# Fitting a helical minibinder to Rpo11

How can a helix cover a greasy surface while satisfying the polar groups around it? That is the problem posed by this site on Rpo11, a DNA-directed RNA polymerase subunit from unclassified Euryarchaeota. Hydrophobic side chains from its strands and helices lie beside charged residues and backbone groups that need water or a hydrogen-bonding partner.

Target sequence: MPVKVLQQDKTELRVRFIGESHTSLQVLRERLNSDKGVDYANYFPGHPDLDEPEFFIRTNKGVDPAKLLKKLLSDIQGDYTALKI

Starting binder, 71 residues: MEALRKLAEEAEEAEEDGGEATLKKMKKIVQKAIKELDAAEENGDEEDEEEVIKIILVLAIYLIKLILFAH

Structure prediction before any mutation:
Amino acid sequence: MPVKVLQQDKTELRVRFIGESHTSLQVLRERLNSDKGVDYANYFPGHPDLDEPEFFIRTNKGVDPAKLLKKLLSDIQGDYTALKI
Amino acid sequence: MEALRKLAEEAEEAEEDGGEATLKKMKKIVQKAIKELDAAEENGDEEDEEEVIKIILVLAIYLIKLILFAH
């Protein structure tokens, strides 16, 4: 599954997921918006012919998007462990 | 950085295979990837942050898919 970084700033990140489903992106959006370090996150389904949704993340001041995403990945892994044990 | 790229490739292959071993394999891959990310941050490496972000997002989506499947 390819991912392209379209724009990156100190507090903003814009990426494109290629060939990914709405269900997975909806979950990602919900988790991001629940994180206190996230100001706003949303995705845009893109053009139907291209099937390449664009995902936008804006973090709060002083919060690095890459570090926030690493934390998010750890949180998701933790949820997975709790569910399967 | 090359370790992270290999882990992302392994995760993509495991997700495509979709067998019973995928859940266990993906958990190991993500755990190793998090350790690699912690090591890079601690050393203050000038890694390609764009590629790091790509790998994190790919792994997060794969985990989300597995969680959805488990329900």

The binder meets the target mainly through its helices 2 and 3. Each step mutates the parent, the best design so far, and is compared with it. All structures and effects come from a model's assessment of the interface, not from measurement.

## Step 1: V30I + Q31D + K54E

What follows from combining V30I + Q31D in helix 2 with K54E in helix 3?

Prediction: Little changes, and the parent stays. Binder Glu54 hydrogen-bonds to the target's Val5 backbone, and binder Asp31 to target Gln77. However, Ile30 loses the contacts valine made with target Leu73 and Gln77, so gains and losses may cancel.

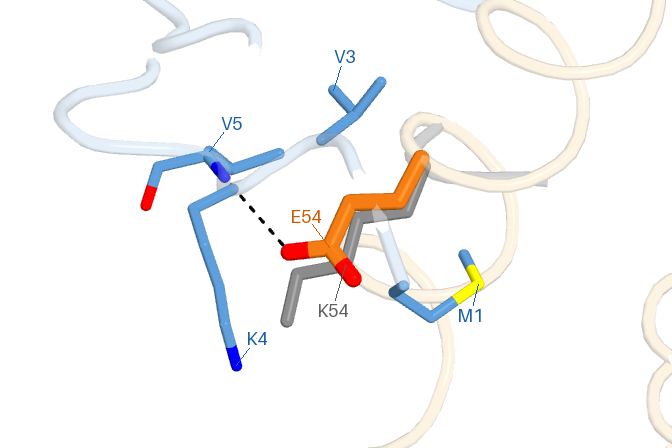
K54E, with the old side chain gray, the new one orange, and target Met1, Val3, Lys4 and Val5 blue. The close-ups each come from a single predicted structure, whose polar contacts are dashed; the discussion ignores those that don't recur across predictions.

## Step 2: I61M

How does I61M, an unbranched replacement in helix 3, compare?

Prediction: It scores level with the parent and is not kept. Methionine retains target Phe17, Glu20, Ser24 and Leu28 while trading Met1 for Leu25. Either hydrophobic side chain seems to suit this pocket.

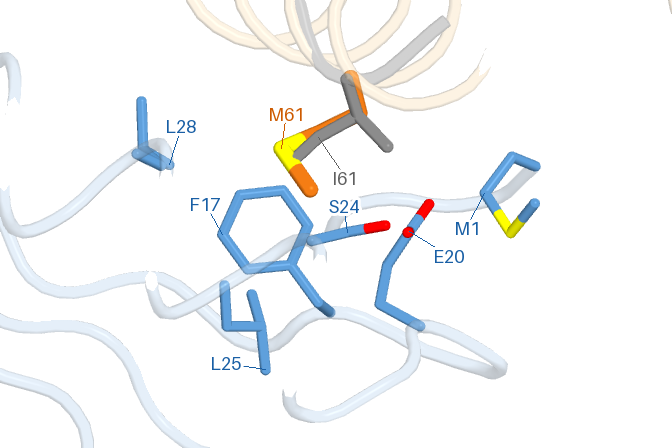
I61M among target Met1, Phe17, Glu20, Ser24, Leu25 and Leu28.

## Step 3: A21E + L63A

What happens when A21E adds charge to helix 2 and L63A trims helix 3?

Prediction: Predicted binding is stronger, and this becomes the parent. Binder Leu63 lay against target Ile76 and Gln77; alanine instead meets Tyr80 and hydrogen-bonds to it through the binder backbone. Binder Met26 also reaches target Tyr80, and binder Lys24 reaches target Ile85. A smaller residue may let the helices settle differently, although A21E, with no lasting target contact, could also contribute.

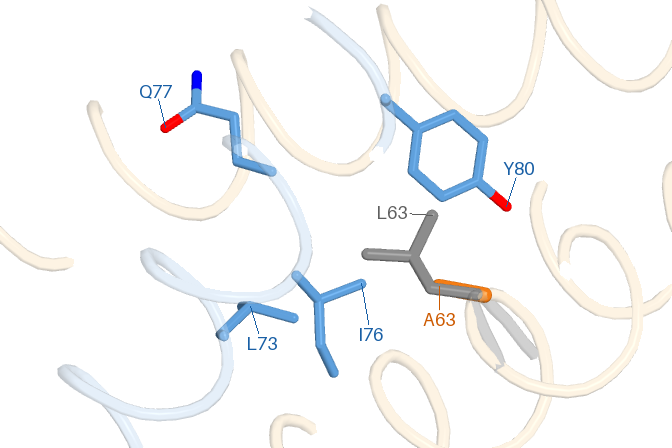
L63A beside target Leu73, Ile76, Gln77 and Tyr80.

## Step 4: E50K + I56V + I61L

How does helix 3 respond to a charge reversal and two conservative swaps, E50K + I56V + I61L?

Prediction: The set is computed to be unfavorable and is dropped. Binder Lys50 only grazes target Val5, where glutamate rested. Binder Val56 adds target Leu73, while binder Leu61 loses target Met1. Looser coverage of the target's N-terminal stretch may be responsible, but no mutation is isolated.

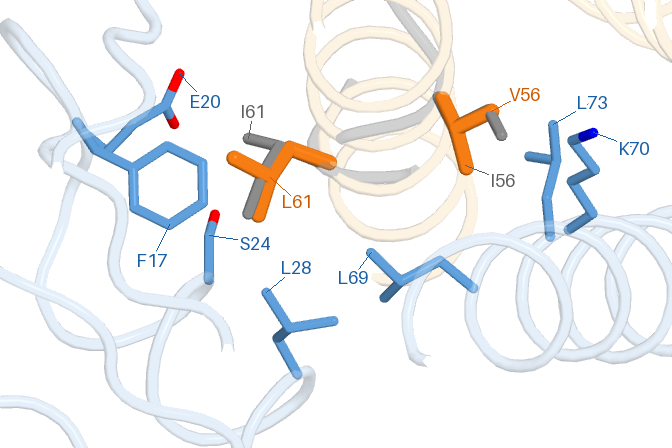
I61L + I56V with target Phe17, Ser24, Leu28, Leu69, Lys70 and Leu73.

## Step 5: D38E + E41W + E50T + Y62F

What do D38E + E41W in helix 2 and E50T + Y62F in helix 3 do together?

Prediction: They give a predicted loss, so the parent stands. Both salt bridges to target Lys70 disappear, and binder Phe62 lacks the hydroxyl that could bond to the target's Met1 backbone. New contacts, from binder Trp41 to target Ala66 and Lys67 and from binder Thr50 to target Gln8, apparently fail to compensate.

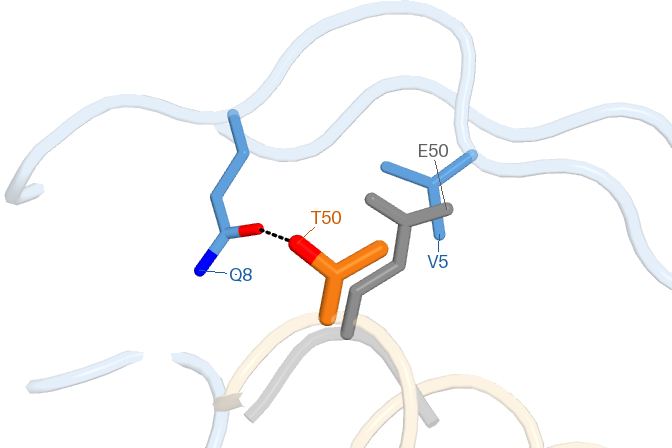
E50T next to target Val5 and Gln8.

## Step 6: L37P + E50I

Where does pairing L37P in helix 2 with E50I in helix 3 lead?

Prediction: Predicted affinity is lower, and the pair is discarded. Binder Ile50 still meets target Val5, but proline gives up most of leucine's contact with target Lys70. Proline also lacks the backbone NH that a helix uses for hydrogen bonding, making it a plausible, unproven cause.

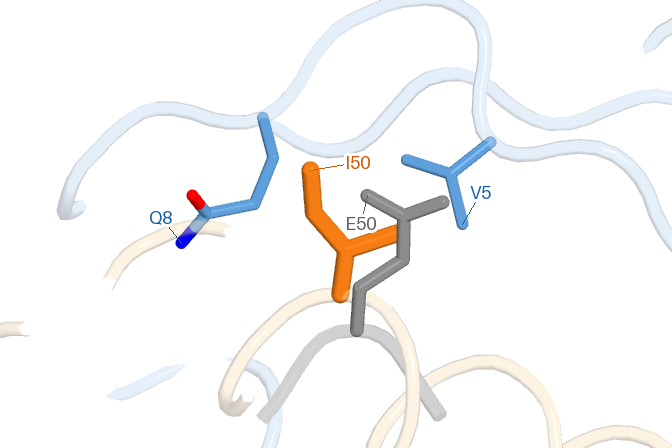
E50I alongside target Val5 and Gln8.

## Step 7: L23W + I56T + L59N + I64M

What is the effect of L23W in helix 2 with I56T + L59N + I64M in helix 3?

Prediction: The design scores far below the parent, which stays. Binder Thr56 and Asn59 put polar groups against target Leu73, and the threonine also meets Leu69. Stripping water from such groups without supplying partners is probably costly. Binder Met64 keeps isoleucine's contacts and binder Trp23 adds target Lys84, though neither can be cleared of blame.

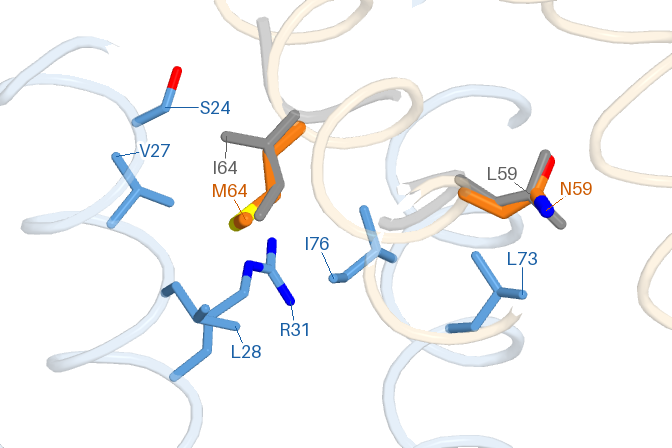
I64M + L59N with target Val27, Leu28, Leu73 and Ile76.

## Step 8: I53E

What does I53E, an acid replacing a hydrophobic residue in helix 3, do?

Prediction: Computed affinity is about the same, and the parent is retained. Glutamate keeps target Leu13 and Ala66, adds Leu69, and hydrogen-bonds to Gln8 and the Ala66 backbone. Repulsion from nearby target Asp64 may offset those bonds.

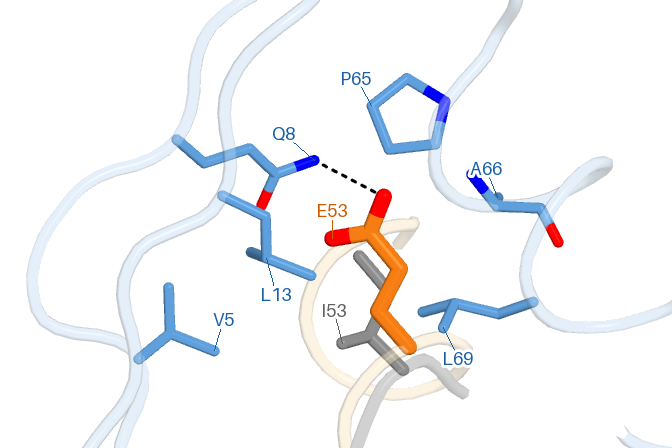
I53E among target Gln8, Leu13, Ala66 and Leu69.

## Step 9: D38N

How does removing a helix 2 charge through D38N affect the design?

Prediction: There is no appreciable change, so aspartate stays. The salt bridge to target Lys70 becomes a hydrogen bond. A neutral partner seems sufficient, perhaps because binder Glu41 still pairs with that lysine.

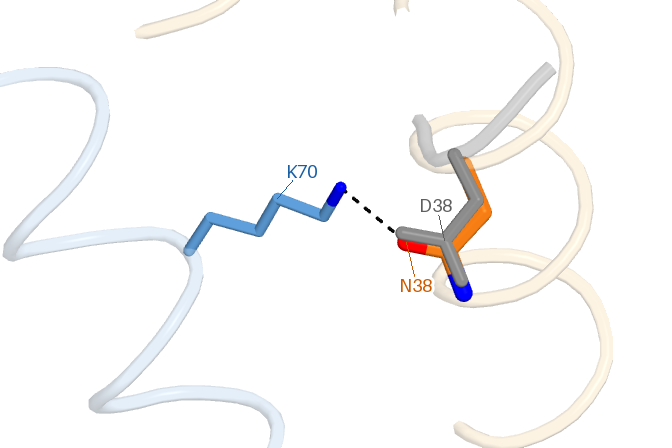
D38N facing target Lys70.

## Step 10: Y62E

What comes of Y62E, which exchanges a ring for an acid in helix 3?

Prediction: It is a predicted gain and is carried forward. The contacts do not readily explain this: tyrosine's packing and hydrogen bond with target Met1 vanish, and the new acid sits near target Glu20. A shift in seating may help, since binder Glu12, Glu20 and Leu57 now reach target Pro2, Ile85 and Val3, respectively.

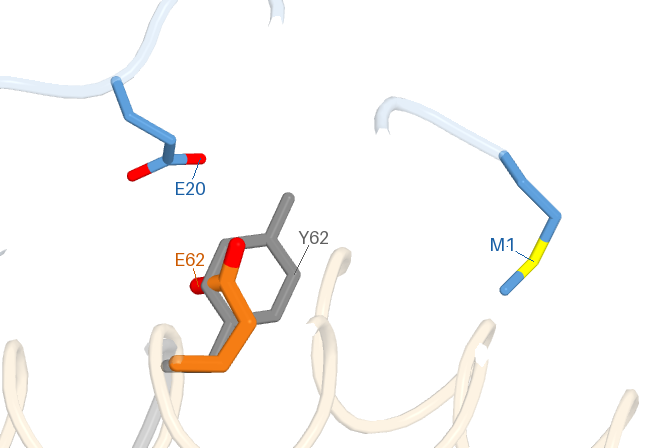
Y62E near target Met1 and Glu20.

## Step 11: E49R + E51V + I64L + I67Q

How do E49R + E51V + I64L + I67Q, spread along helix 3, fare?

Prediction: They score about even with the parent and are set aside. Binder Arg49 replaces a like-charge encounter with a salt bridge to target Asp64, but loses Ala66. Binder Leu64 adds target Arg31, binder Gln67 keeps target Tyr80, and binder Val51 has no stable partner. Any benefit from the exposed charge pair may be small or cancelled.

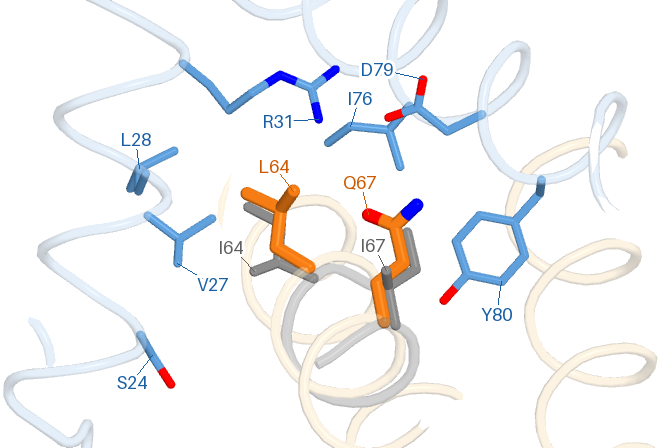
I64L + I67Q with target Val27, Leu28, Arg31, Ile76 and Tyr80.

## Step 12: A60L

What does enlarging a helix 3 alanine through A60L do?

Prediction: Predicted binding is weaker, and the mutation is dropped. Alanine hardly reached target Leu72, Leu73 and Ile76. Leucine engages the first two, but binder Ile64 loses target Ile76. Leucine's shape may displace its neighbors as it fills the space.

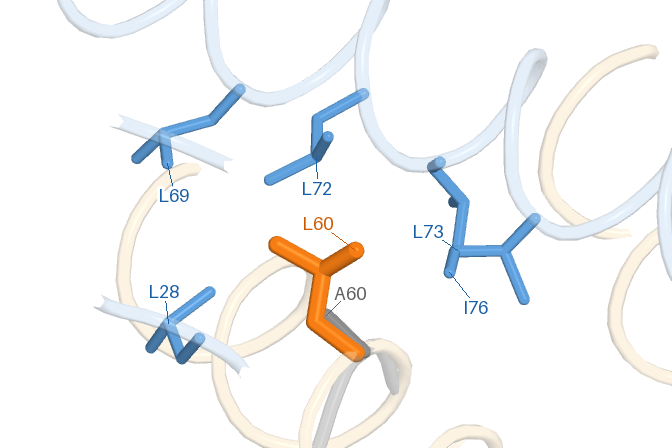
A60L among target Leu28, Leu69, Leu72, Leu73 and Ile76.

## Step 13: E12M + L59I + I61M + L68I

What results from E12M in helix 1 with L59I + I61M + L68I in helix 3?

Prediction: The combination scores above the parent and replaces it. All four positions keep their target partners, including Pro2 for binder Met12, so the contacts offer no clear reason. I61M alone was neutral in an earlier parent, which suggests a role for the other mutations or for their combined fit.

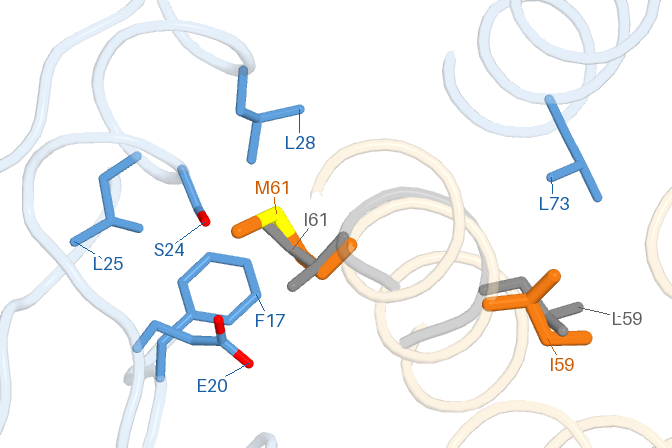
I61M + L59I with target Phe17, Glu20, Ser24, Leu28 and Leu73.

## Step 14: K24E

How does the helix 2 charge reversal K24E turn out?

Prediction: It is computed to be unfavorable, so lysine remains. Both side chains touch target Ile85, but binder Glu20 loses its contact with that residue. Because Ile85 ends the target chain, its terminal carboxylate may prefer a positive neighbor.

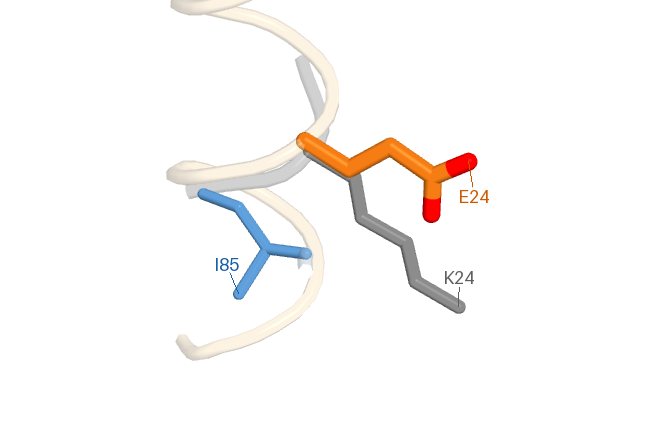
K24E beside target Ile85.

## Step 15: M26F + E51F

What happens when M26F + E51F puts a phenylalanine on each of helices 2 and 3?

Prediction: The predicted loss is large, and neither is kept. Binder Phe26 meets target Tyr80 as methionine did, while binder Phe51 finds no consistent partner. The contacts leave the size of the loss unexplained; crowding within the binder or an exposed ring could contribute.

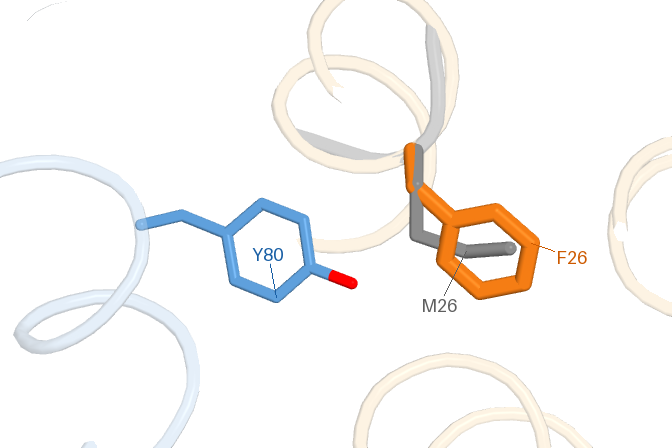
M26F next to target Tyr80.

## Step 16: K54E + A60I + I67L

How does helix 3 perform with K54E + A60I + I67L?

Prediction: Predicted affinity is higher, making this the parent. Binder Ile60 engages target Leu72, Leu73 and Ile76, and, unlike with A60L, binder Ile64 keeps target Ile76. Binder Glu54 again bonds to the target's Val5 backbone, and binder Leu67 stays on target Tyr80. Isoleucine's branching may fit where leucine's did not, but the gain belongs to the three mutations together.

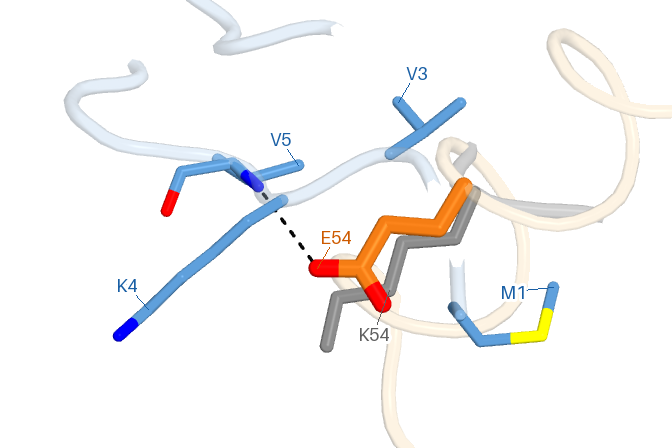
K54E along target Met1, Val3, Lys4 and Val5.

## Step 17: V30I + Q31N

What does V30I + Q31N, lengthening one helix 2 side chain and shortening its neighbor, do?

Prediction: Modelled binding is essentially unchanged, and the parent holds. Binder Ile30 adds target Tyr80, and binder Asn31 hydrogen-bonds to target Gln77 where glutamine simply leaned on it. Extra contacts may add little on an already covered surface.

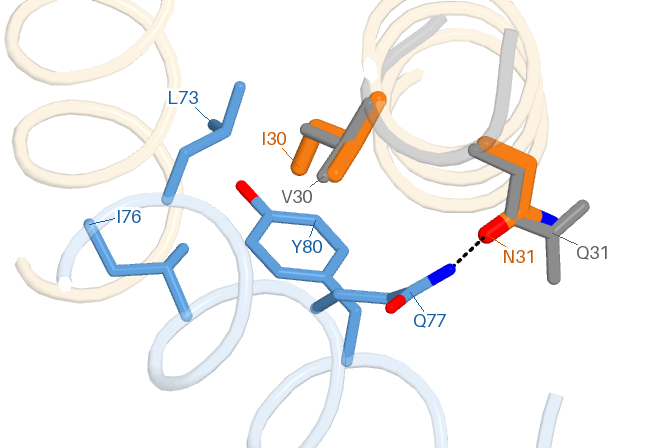
V30I + Q31N with target Leu73, Ile76, Gln77 and Tyr80.

## Step 18: K24P + E50K + L57V + A63E

What follows from K24P in helix 2 with E50K + L57V + A63E in helix 3?

Prediction: Predicted binding is much weaker, and the set is rejected. Binder Val57 no longer reaches target Val15 or Leu69. Binder Pro24 loses target Ile85 and may distort its helix, while binder Glu63 brings charge against target Leu73 and Ile76. Binder Lys50 still touches target Val5. Several penalties probably add up.

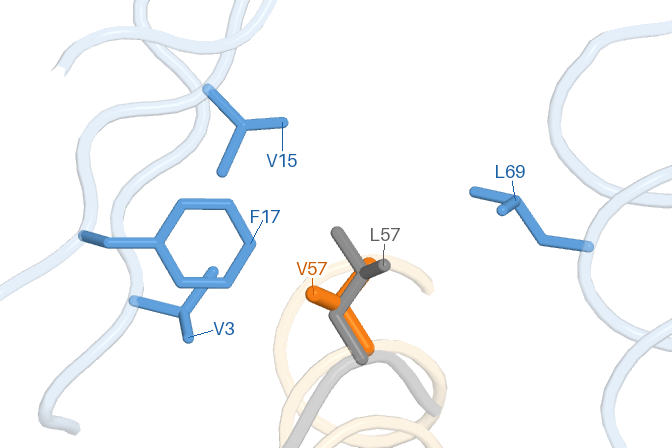
L57V among target Val3, Val15, Phe17 and Leu69.

## What this target wants

The best design comes from step 16 and scores far above the start. It carries E12M + A21E + K54E + L59I + A60I + I61M + Y62E + L63A + I67L + L68I.

Final sequence: MEALRKLAEEAMEAEEDGGEETLKKMKKIVQKAIKELDAAEENGDEEDEEEVIEIILVIIMEAIKLLIFAH

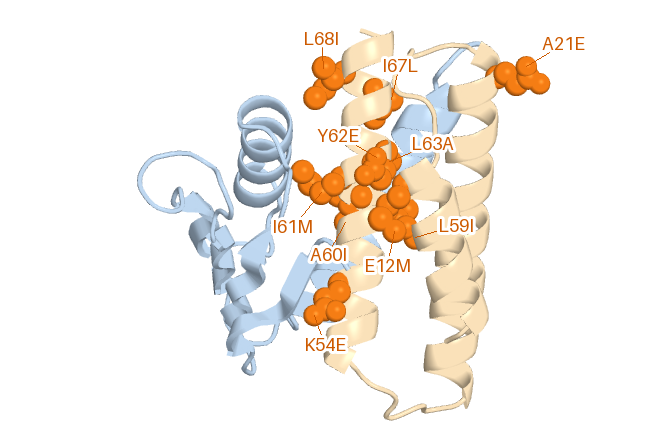
The final complex, with the target pale blue, the binder pale orange, and side chains that differ from the start as orange spheres.

The predictions favor a hydrophobic face on binder helix 3. Leu57 reaches the target's strands, Ile60 and Ile64 meet its helices, and methionine or isoleucine at position 61 sits by target Phe17. Binder Leu23, Met26, a small Ala63 and Leu67 gather around target Tyr80, while binder Val30 and Ile34 cover target Leu73.

At the rim, the favored binder has lysine rather than glutamate at 24 and glutamate rather than tyrosine at 62, both supported by single mutations. It also offers Glu54 to the target's Val5 backbone, and polar partners at 38 and 41 to target Lys70.

The predictions argue against leucine at binder position 60. With less certainty, because these mutations came in groups, they also disfavor prolines in helix 2, polar residues at 56 and 59, a shorter side chain at 57, charge at 63, phenylalanines at 26 and 51, and replacing binder Glu50.